Substitutions in an antibody against a DUF4019 protein

The target is a DUF4019 domain-containing protein from Gammaproteobacteria: MKWVTVFLMSICSTLVYADSLLETSTEWLKLLDARAYRDGWNAAAPLLQSQVTEYEWATSVQAVRNPLGTLTARHLIKSTDHHELAAAPDGQYRILTFNSSFENKATATETVVLSKVNGQWLPAGYFVK

The starting antibody Fv, numbered sequentially along each chain, is: VH: EVKLEESGGGLVQPGGSMKLSCAASGFTVGDHYTDWVRQSPEKGLEWVAEILPKRLGSAIHYAESVKGRFTVSRDDSKSSVYLQMNSLRAEDTGIYYCSGDVYAYWGQGTLVTVSA VL: QVVLTQSPGIMSASPGEKVTITCSASSSSELFYWFQQKPGTSPKLWIYSISVLASGVPARFRGSGSGTSYSLTISRMEAEDAATYYCQQESGNEATFGGGTKLEIK

The predicted pose of the binder on its target:
């Protein structure tokens, strides 16, 4: 009796799609847009999680996002690599800046910080003004 | 109303130095991206350098063709961004523009001619 | 460094014609812009984020593309659209421009 060995090649879906820090950032931002702030914290890099608790994060992001209302547009306008950031350890960082619009604010600037941790890019900060 | 004005261009010999200024009014240079872009008949538009907002650490990046020879600086008290150009070469000849707020605003440009 | 190749280098179009200008990148990019420049003036941001029209740009303009292939389209050519158009991308803390496409009115 012969048994058949089936090689399951797990093709990581990230290899089929171009490795994109924009996509990483926008998927994380969708959690914030849906007010899933605790999920946003759980998906974040250790750096962000060490700076704020899940509750502090959710409260802070809610306070800055609630007055803005619903997102109406978001477009990437800058992406830069950094090894140093103020008040953070030296490392590998990407800063993405968006030109965004919300129901209650026609022009807003959103900034997402990504940190590379064990070969994986994870969100490490969010700012909006 | 936002205005950017470049100055400091002129004729310079190869190996020489020149400092360009970009004076801004109607916006705070430290709060915005500022880029230097040059233009020549041979190469068209060529990105030269950028300086990031102060909130993002005022990081500065250069095109490979100018790295080590050009230096960007910013003086918020004078509402100005500068491009110090050293070891100038003929291929650095062109019109130099400053551009602000991720290319939303442009000056008229200043001509730099590097010729013996 | 990412090289952008624009096509065509020069073209003419009659009023009302559809115009398409292409920009090919040597590697994939996520930050992509188009600029319009008329003789004796500074470049103007025309399209950013691949497809978003800058302030004051007529609705007959369209930007599209992904990966390494991008285009600027004018649905119906107007005389005022005669200009040189440059594509630009940013990656690796550097920006690069295409060589330009000079668009003339017939």

Every structure and every judgment of binding here comes from prediction, and none has been measured.

What happens in the first round, when VL Glu90 to Tyr is made in CDR-L3?

Result: The variant is expected to be a stronger binder and becomes the parent sequence, the design that later rounds build on and are compared with. Glu90 formed a salt bridge with target Lys78, while Tyr90 lies against both Lys78 and Thr80. VH Glu50 also pairs with that lysine, so a broad ring against its hydrocarbon stem may be worth more than another acid.

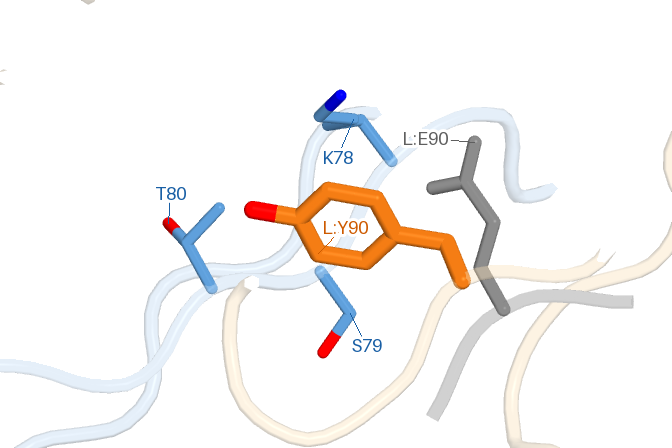
VL Glu90 to Tyr beside target Lys78, Ser79 and Thr80, with the old side chain gray, the new one orange and the target's residues blue. Here and below, any dashes link polar atoms that lie close in one sampled model; the text counts only contacts that most of the models share.

How does the design fare with VL Glu30 to Arg, in CDR-L1, together with VL Tyr90 to Glu?

Result: Predicted affinity is lower, and the parent sequence stays. Arg30 only grazes target Leu22, where Glu30 had no lasting contact. Glu90 and VH Asp35 regain salt bridges to target Lys78, but position 90 loses Thr80. Removing the tyrosine is the likely cause, given the first round, though the arginine may contribute.

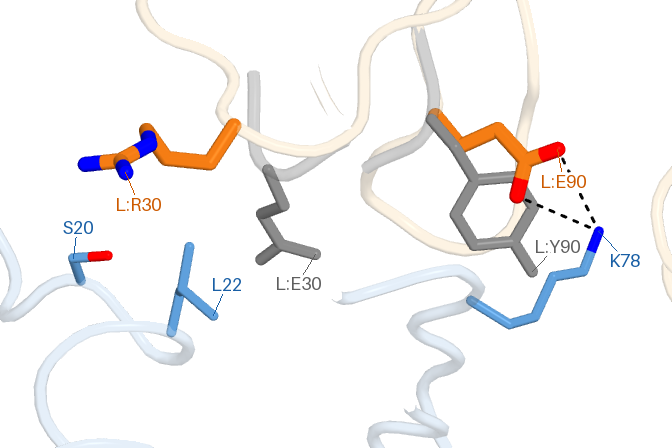
VL Glu30 to Arg and Tyr90 to Glu near target Ser20, Leu22 and Lys78, with the old binder laid onto the new pose.

What about VH Leu56 to His in CDR-H2, VL Tyr48 to Trp in the framework, and VL Tyr90 to Ala?

Result: The set is predicted to be strongly deleterious and is dropped. The antibody can no longer be placed reliably, so the new contacts are unknown. In the parent sequence, Leu56 meets target Ile95, Tyr90 covers Lys78 and Thr80, and Tyr48 rests on His75 and Ile77 while hydrogen bonding to Asn99. With all these disturbed at once, no single substitution can be blamed.

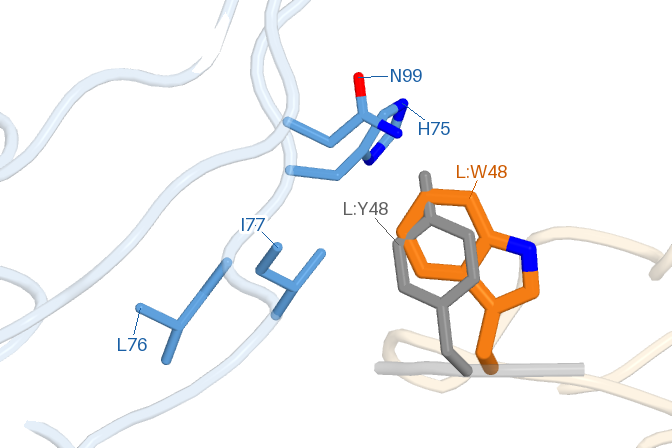
VL Tyr48 to Trp with target His75, Leu76, Ile77 and Asn99.

Does shortening a CDR-L1 acid, VL Glu30 to Asp, make a difference?

Result: The substitution is predicted to be neutral and is not kept. Asp30 forms a salt bridge with target Arg94, where Glu30 held nothing steadily. An ion pair at the rim may gain little because water already satisfies both charges.

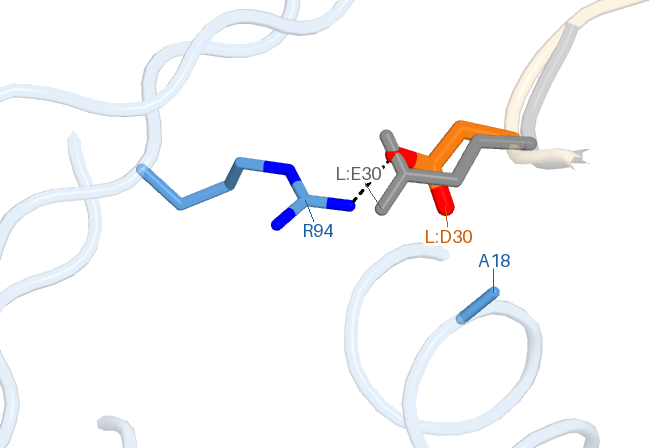
VL Glu30 to Asp near target Ala18 and Arg94.

What follows from VH Asp31 to Tyr and VH Tyr33 to Asn, both in CDR-H1, plus VL Ser28 to Met in CDR-L1?

Result: This variant underperforms in silico by a wide margin and is set aside. Position 31 trades a salt bridge with target Lys129 for a glancing touch. Tyr33 lay against target Lys78 and Thr97 and hydrogen bonded to the latter, whereas the shorter Asn only brushes Lys78. Met28 loses serine's faint contact with target Leu15. The VH losses seem the likelier cause, but cannot be separated.

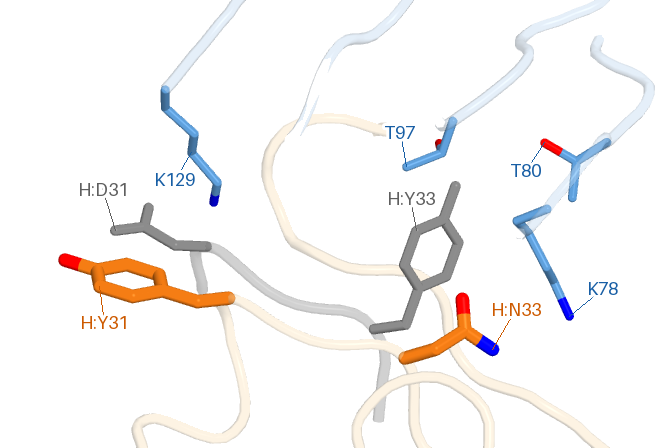
VH Tyr33 to Asn and Asp31 to Tyr with target Lys78, Thr80, Thr97 and Lys129.

Can an added charge in CDR-H1, VH Thr28 to Asp, shift the prediction?

Result: Predicted affinity is about the same, and the parent sequence stands. Neither side chain makes a sustained contact with the target, so the charge presumably has no partner.

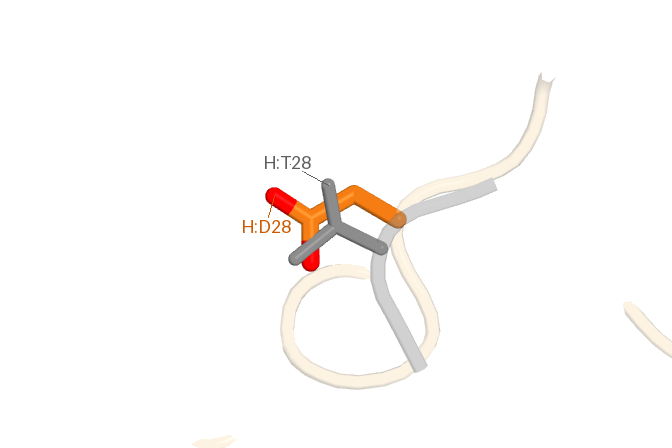
VH Thr28 to Asp, with no target residue close enough to be drawn.

How is VL Asn93 to Tyr, in CDR-L3, received?

Result: The variant is expected to be a much weaker binder and is discarded. Asn93 sits against target Asp81 and hydrogen bonds to its backbone; with Tyr, no dependable binding arrangement emerges. A small amide can approach a strand closely, and a bulky ring probably cannot reproduce that geometry.

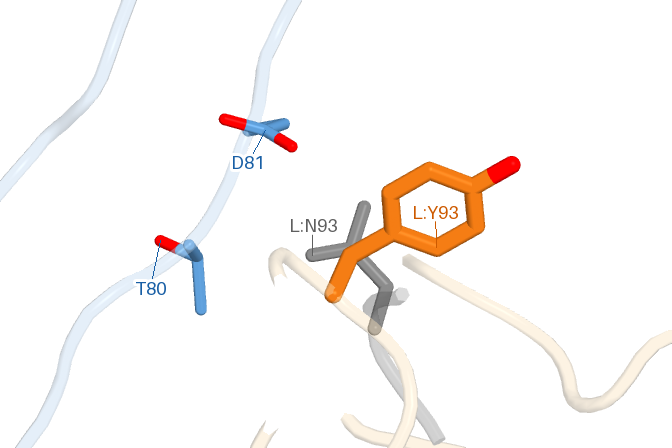
VL Asn93 to Tyr beside target Thr80 and Asp81.

What comes of combining VH His32 to Asp in CDR-H1, VH Leu56 to Phe, and VL Glu30 to Met?

Result: The combination outperforms the parent sequence in silico and replaces it. Asp32 makes a salt bridge with target Lys129, where histidine had no stable contact. Phe56 keeps leucine's contact with target Ile95 and extends to Thr111. Met30 reaches the nonpolar target Leu76, which glutamate did not. VH Asp31 also gains a backbone hydrogen bond to Lys129. Each pairing makes chemical sense, but the credit belongs to the group.

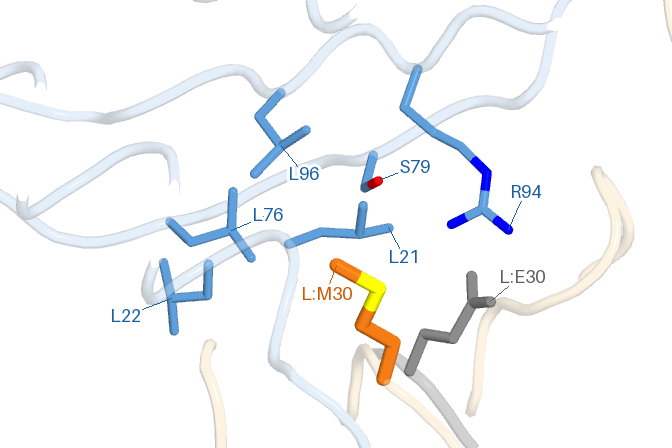
VL Glu30 to Met among target Leu21, Leu22, Leu76, Ser79, Arg94 and Leu96.

Do VL Glu94 to Thr and VL Ala95 to Gly, neighbors in CDR-L3, matter?

Result: The pair is predicted to be beneficial and joins the parent sequence. Neither position steadily touches the target before or after, so contacts do not explain the gain. An effect on loop shape or charge is possible.

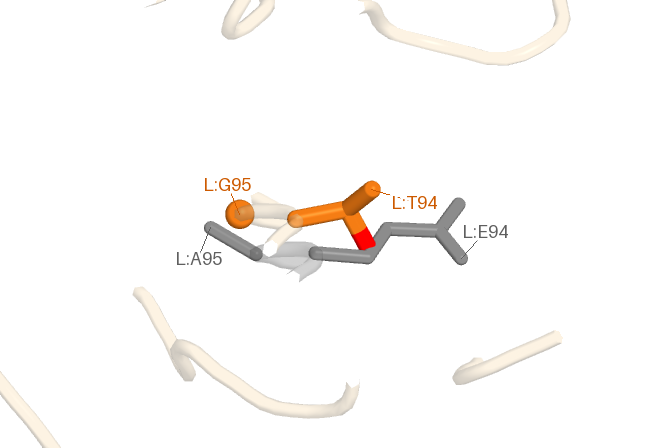
VL Glu94 to Thr and Ala95 to Gly, with no target residue close enough to be drawn.

What does VL Tyr90 to Ala do on its own?

Result: It is predicted to be harmful, so the tyrosine stays. Alanine gives up the contacts with target Lys78 and Thr80. Since Tyr outdoes both Glu and Ala here, its advantage seems to come from the surface it covers, beyond simply removing a charge.

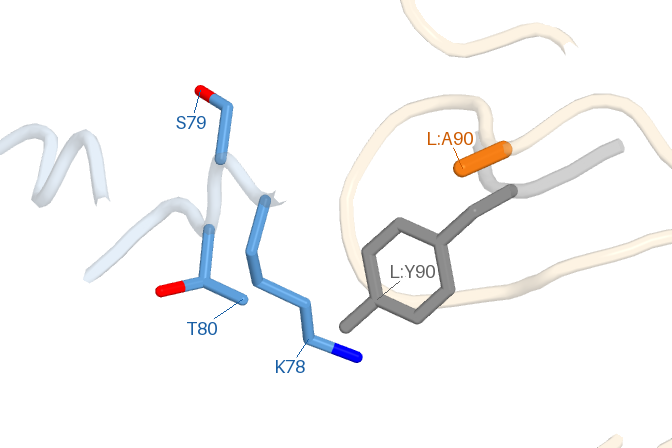
VL Tyr90 to Ala beside target Lys78, Ser79 and Thr80.

Where do VH Asp35 to Trp in CDR-H1, VH Phe56 to Trp, and VL Leu31 to Asp in CDR-L1 lead?

Result: Predicted affinity is far lower, and none is retained. The modelled placement becomes too uncertain to read. Previously, Asp35 lightly touched target Lys78, Phe56 covered Ile95 and Thr111, and Leu31 nestled against Leu76, Lys78 and Ser79. The tryptophans may crowd the interface, and Asp31 may be costly to bury, but these effects are entangled.

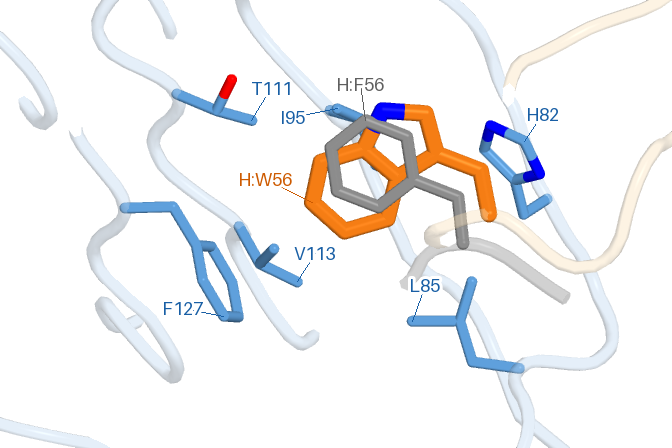
VH Phe56 to Trp among target His82, Leu85, Ile95, Thr111, Val113 and Phe127.

And if a round brings VH Leu52 to Pro in CDR-H2, VH Asp101 to Glu in CDR-H3, and VL Ser49 to Pro in CDR-L2?

Result: The design falls far behind in silico, leaving the parent sequence unchanged. Position 52 shifts from target Thr80 to His82, and the previously unengaged position 101 just skims Lys129. Pro49 touches target His75 but loses serine's hydrogen bond to the Leu76 backbone. Elsewhere, VH Tyr33 switches its hydrogen bond from target Thr97 to Thr80, and VL Tyr90 loses Lys78. Proline restricts the backbone, so reshaped loops are a plausible explanation.

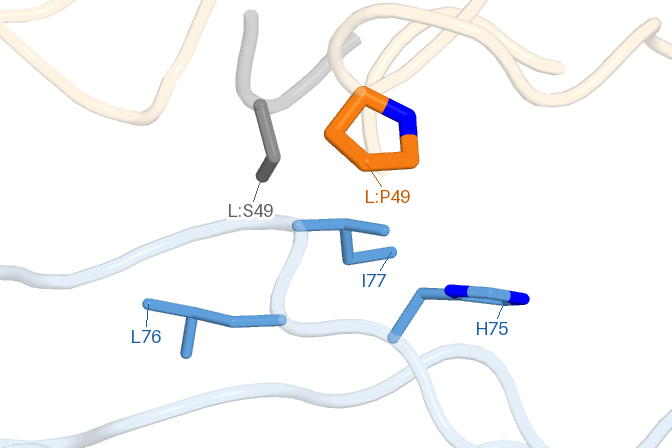
VL Ser49 to Pro beside target His75, Leu76 and Ile77.

What is the effect of VL Leu31 to Arg alone?

Result: The substitution is predicted to be severely deleterious and is rejected. Leucine's fit against target Leu76, Lys78 and Ser79 gives way to a complex with no trustworthy orientation. Arginine is long and positively charged, probably a poor match for a snug site beside a lysine.

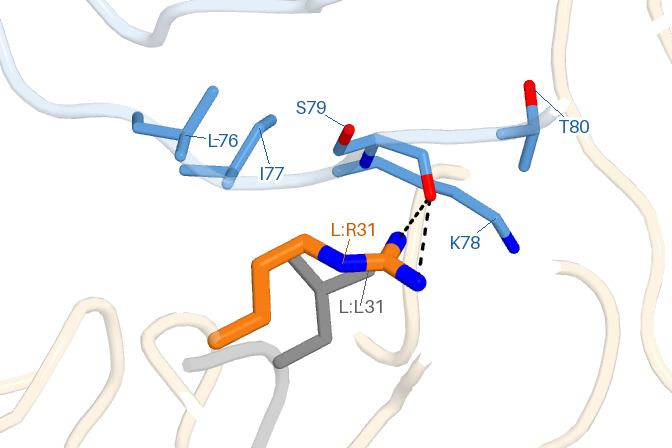
VL Leu31 to Arg along the target strand from Leu76 to Thr80.

How does VL Leu31 to Tyr do when paired with VH Asp101 to His?

Result: A much weaker binder is expected, and the parent sequence is kept. Tyr31 retains leucine's target neighbors and adds a hydrogen bond to Ser79. His101 newly touches target Thr109 and hydrogen bonds to Asn99, while VL Tyr48 loses its packing against Asn99. The contacts do not account for so large a drop; added hydrogen bonds need not mean a better fit.

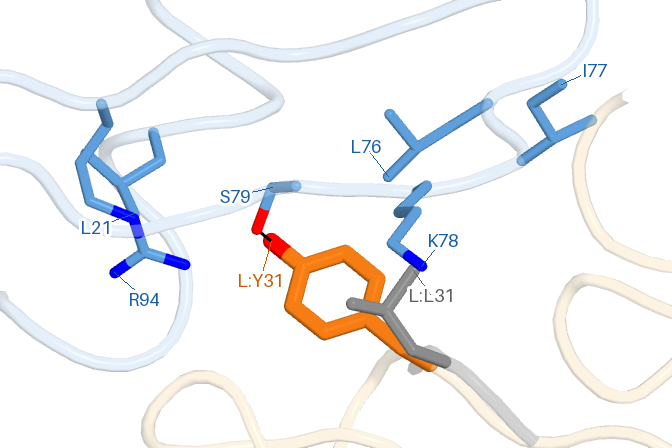
VL Leu31 to Tyr with target Leu21, Leu76, Ile77, Lys78, Ser79 and Arg94.

What about VH Glu50 to Met, in CDR-H2, with VL Leu31 to Asn?

Result: Together they are predicted to be very harmful, and neither is adopted. Met50 touches target Lys78 but cannot form glutamate's salt bridge. Asn31 gains a hydrogen bond to the target Ser79 backbone and loses Leu76, while VH Leu52 and VL Tyr90 both leave Thr80. An enclosed lysine without its countercharge could be costly, as could the lost leucine.

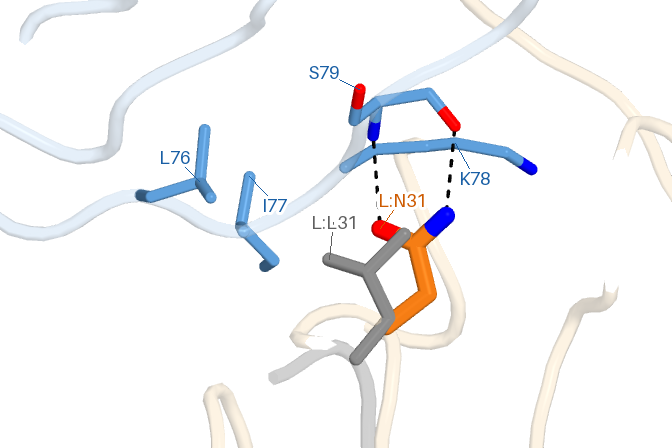
VL Leu31 to Asn beside target Leu76, Ile77, Lys78 and Ser79.

The best design overall carries VH His32 to Asp and Leu56 to Phe, with VL Glu30 to Met, Glu90 to Tyr, Glu94 to Thr and Ala95 to Gly. Its predicted affinity is far higher than the starting antibody's, and its modelled interface is moderately confident.

Its sequence is: VH: EVKLEESGGGLVQPGGSMKLSCAASGFTVGDDYTDWVRQSPEKGLEWVAEILPKRFGSAIHYAESVKGRFTVSRDDSKSSVYLQMNSLRAEDTGIYYCSGDVYAYWGQGTLVTVSA VL: QVVLTQSPGIMSASPGEKVTITCSASSSSMLFYWFQQKPGTSPKLWIYSISVLASGVPARFRGSGSGTSYSLTISRMEAEDAATYYCQQYSGNTGTFGGGTKLEIK

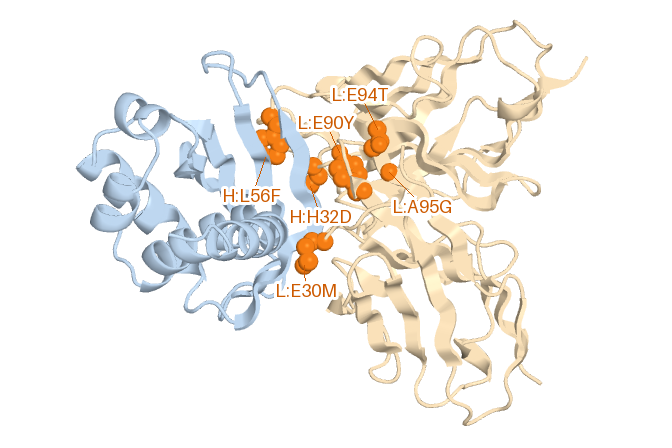
The whole final complex, with the target pale blue, the binder pale orange and the side chains that differ from the start as orange spheres.

So what does this target want? The predictions favor a binder that follows its strand from His75 to Asp81 and surrounds Lys78. An acid at VH 50 meets that lysine's charge, while VH Tyr33, VH Val102, VL Leu31 and VL Tyr90 cover its side chain. Single substitutions give the clearest support to an aromatic ring at VL 90, a compact nonpolar residue at VL 31 and a small amide at VL 93. VL Tyr33, Ser49 and Asn93 hydrogen bond to the target backbone, VL Tyr48 to target Asn99, and VH Tyr33 to target Thr97.

Supported only in combination are an acid at VH 32 facing target Lys129, Phe at VH 56 over target Ile95 and Thr111, Met at VL 30, and Thr and Gly at VL 94 and 95. The predictions disfavor Arg at VL 31, Tyr at VL 93, and Glu or Ala at VL 90. Less certainly, they argue against other replacements of VL Leu31, removing the VH 50 acid, shrinking VH Tyr33, and putting proline or tryptophan at the contact positions tried.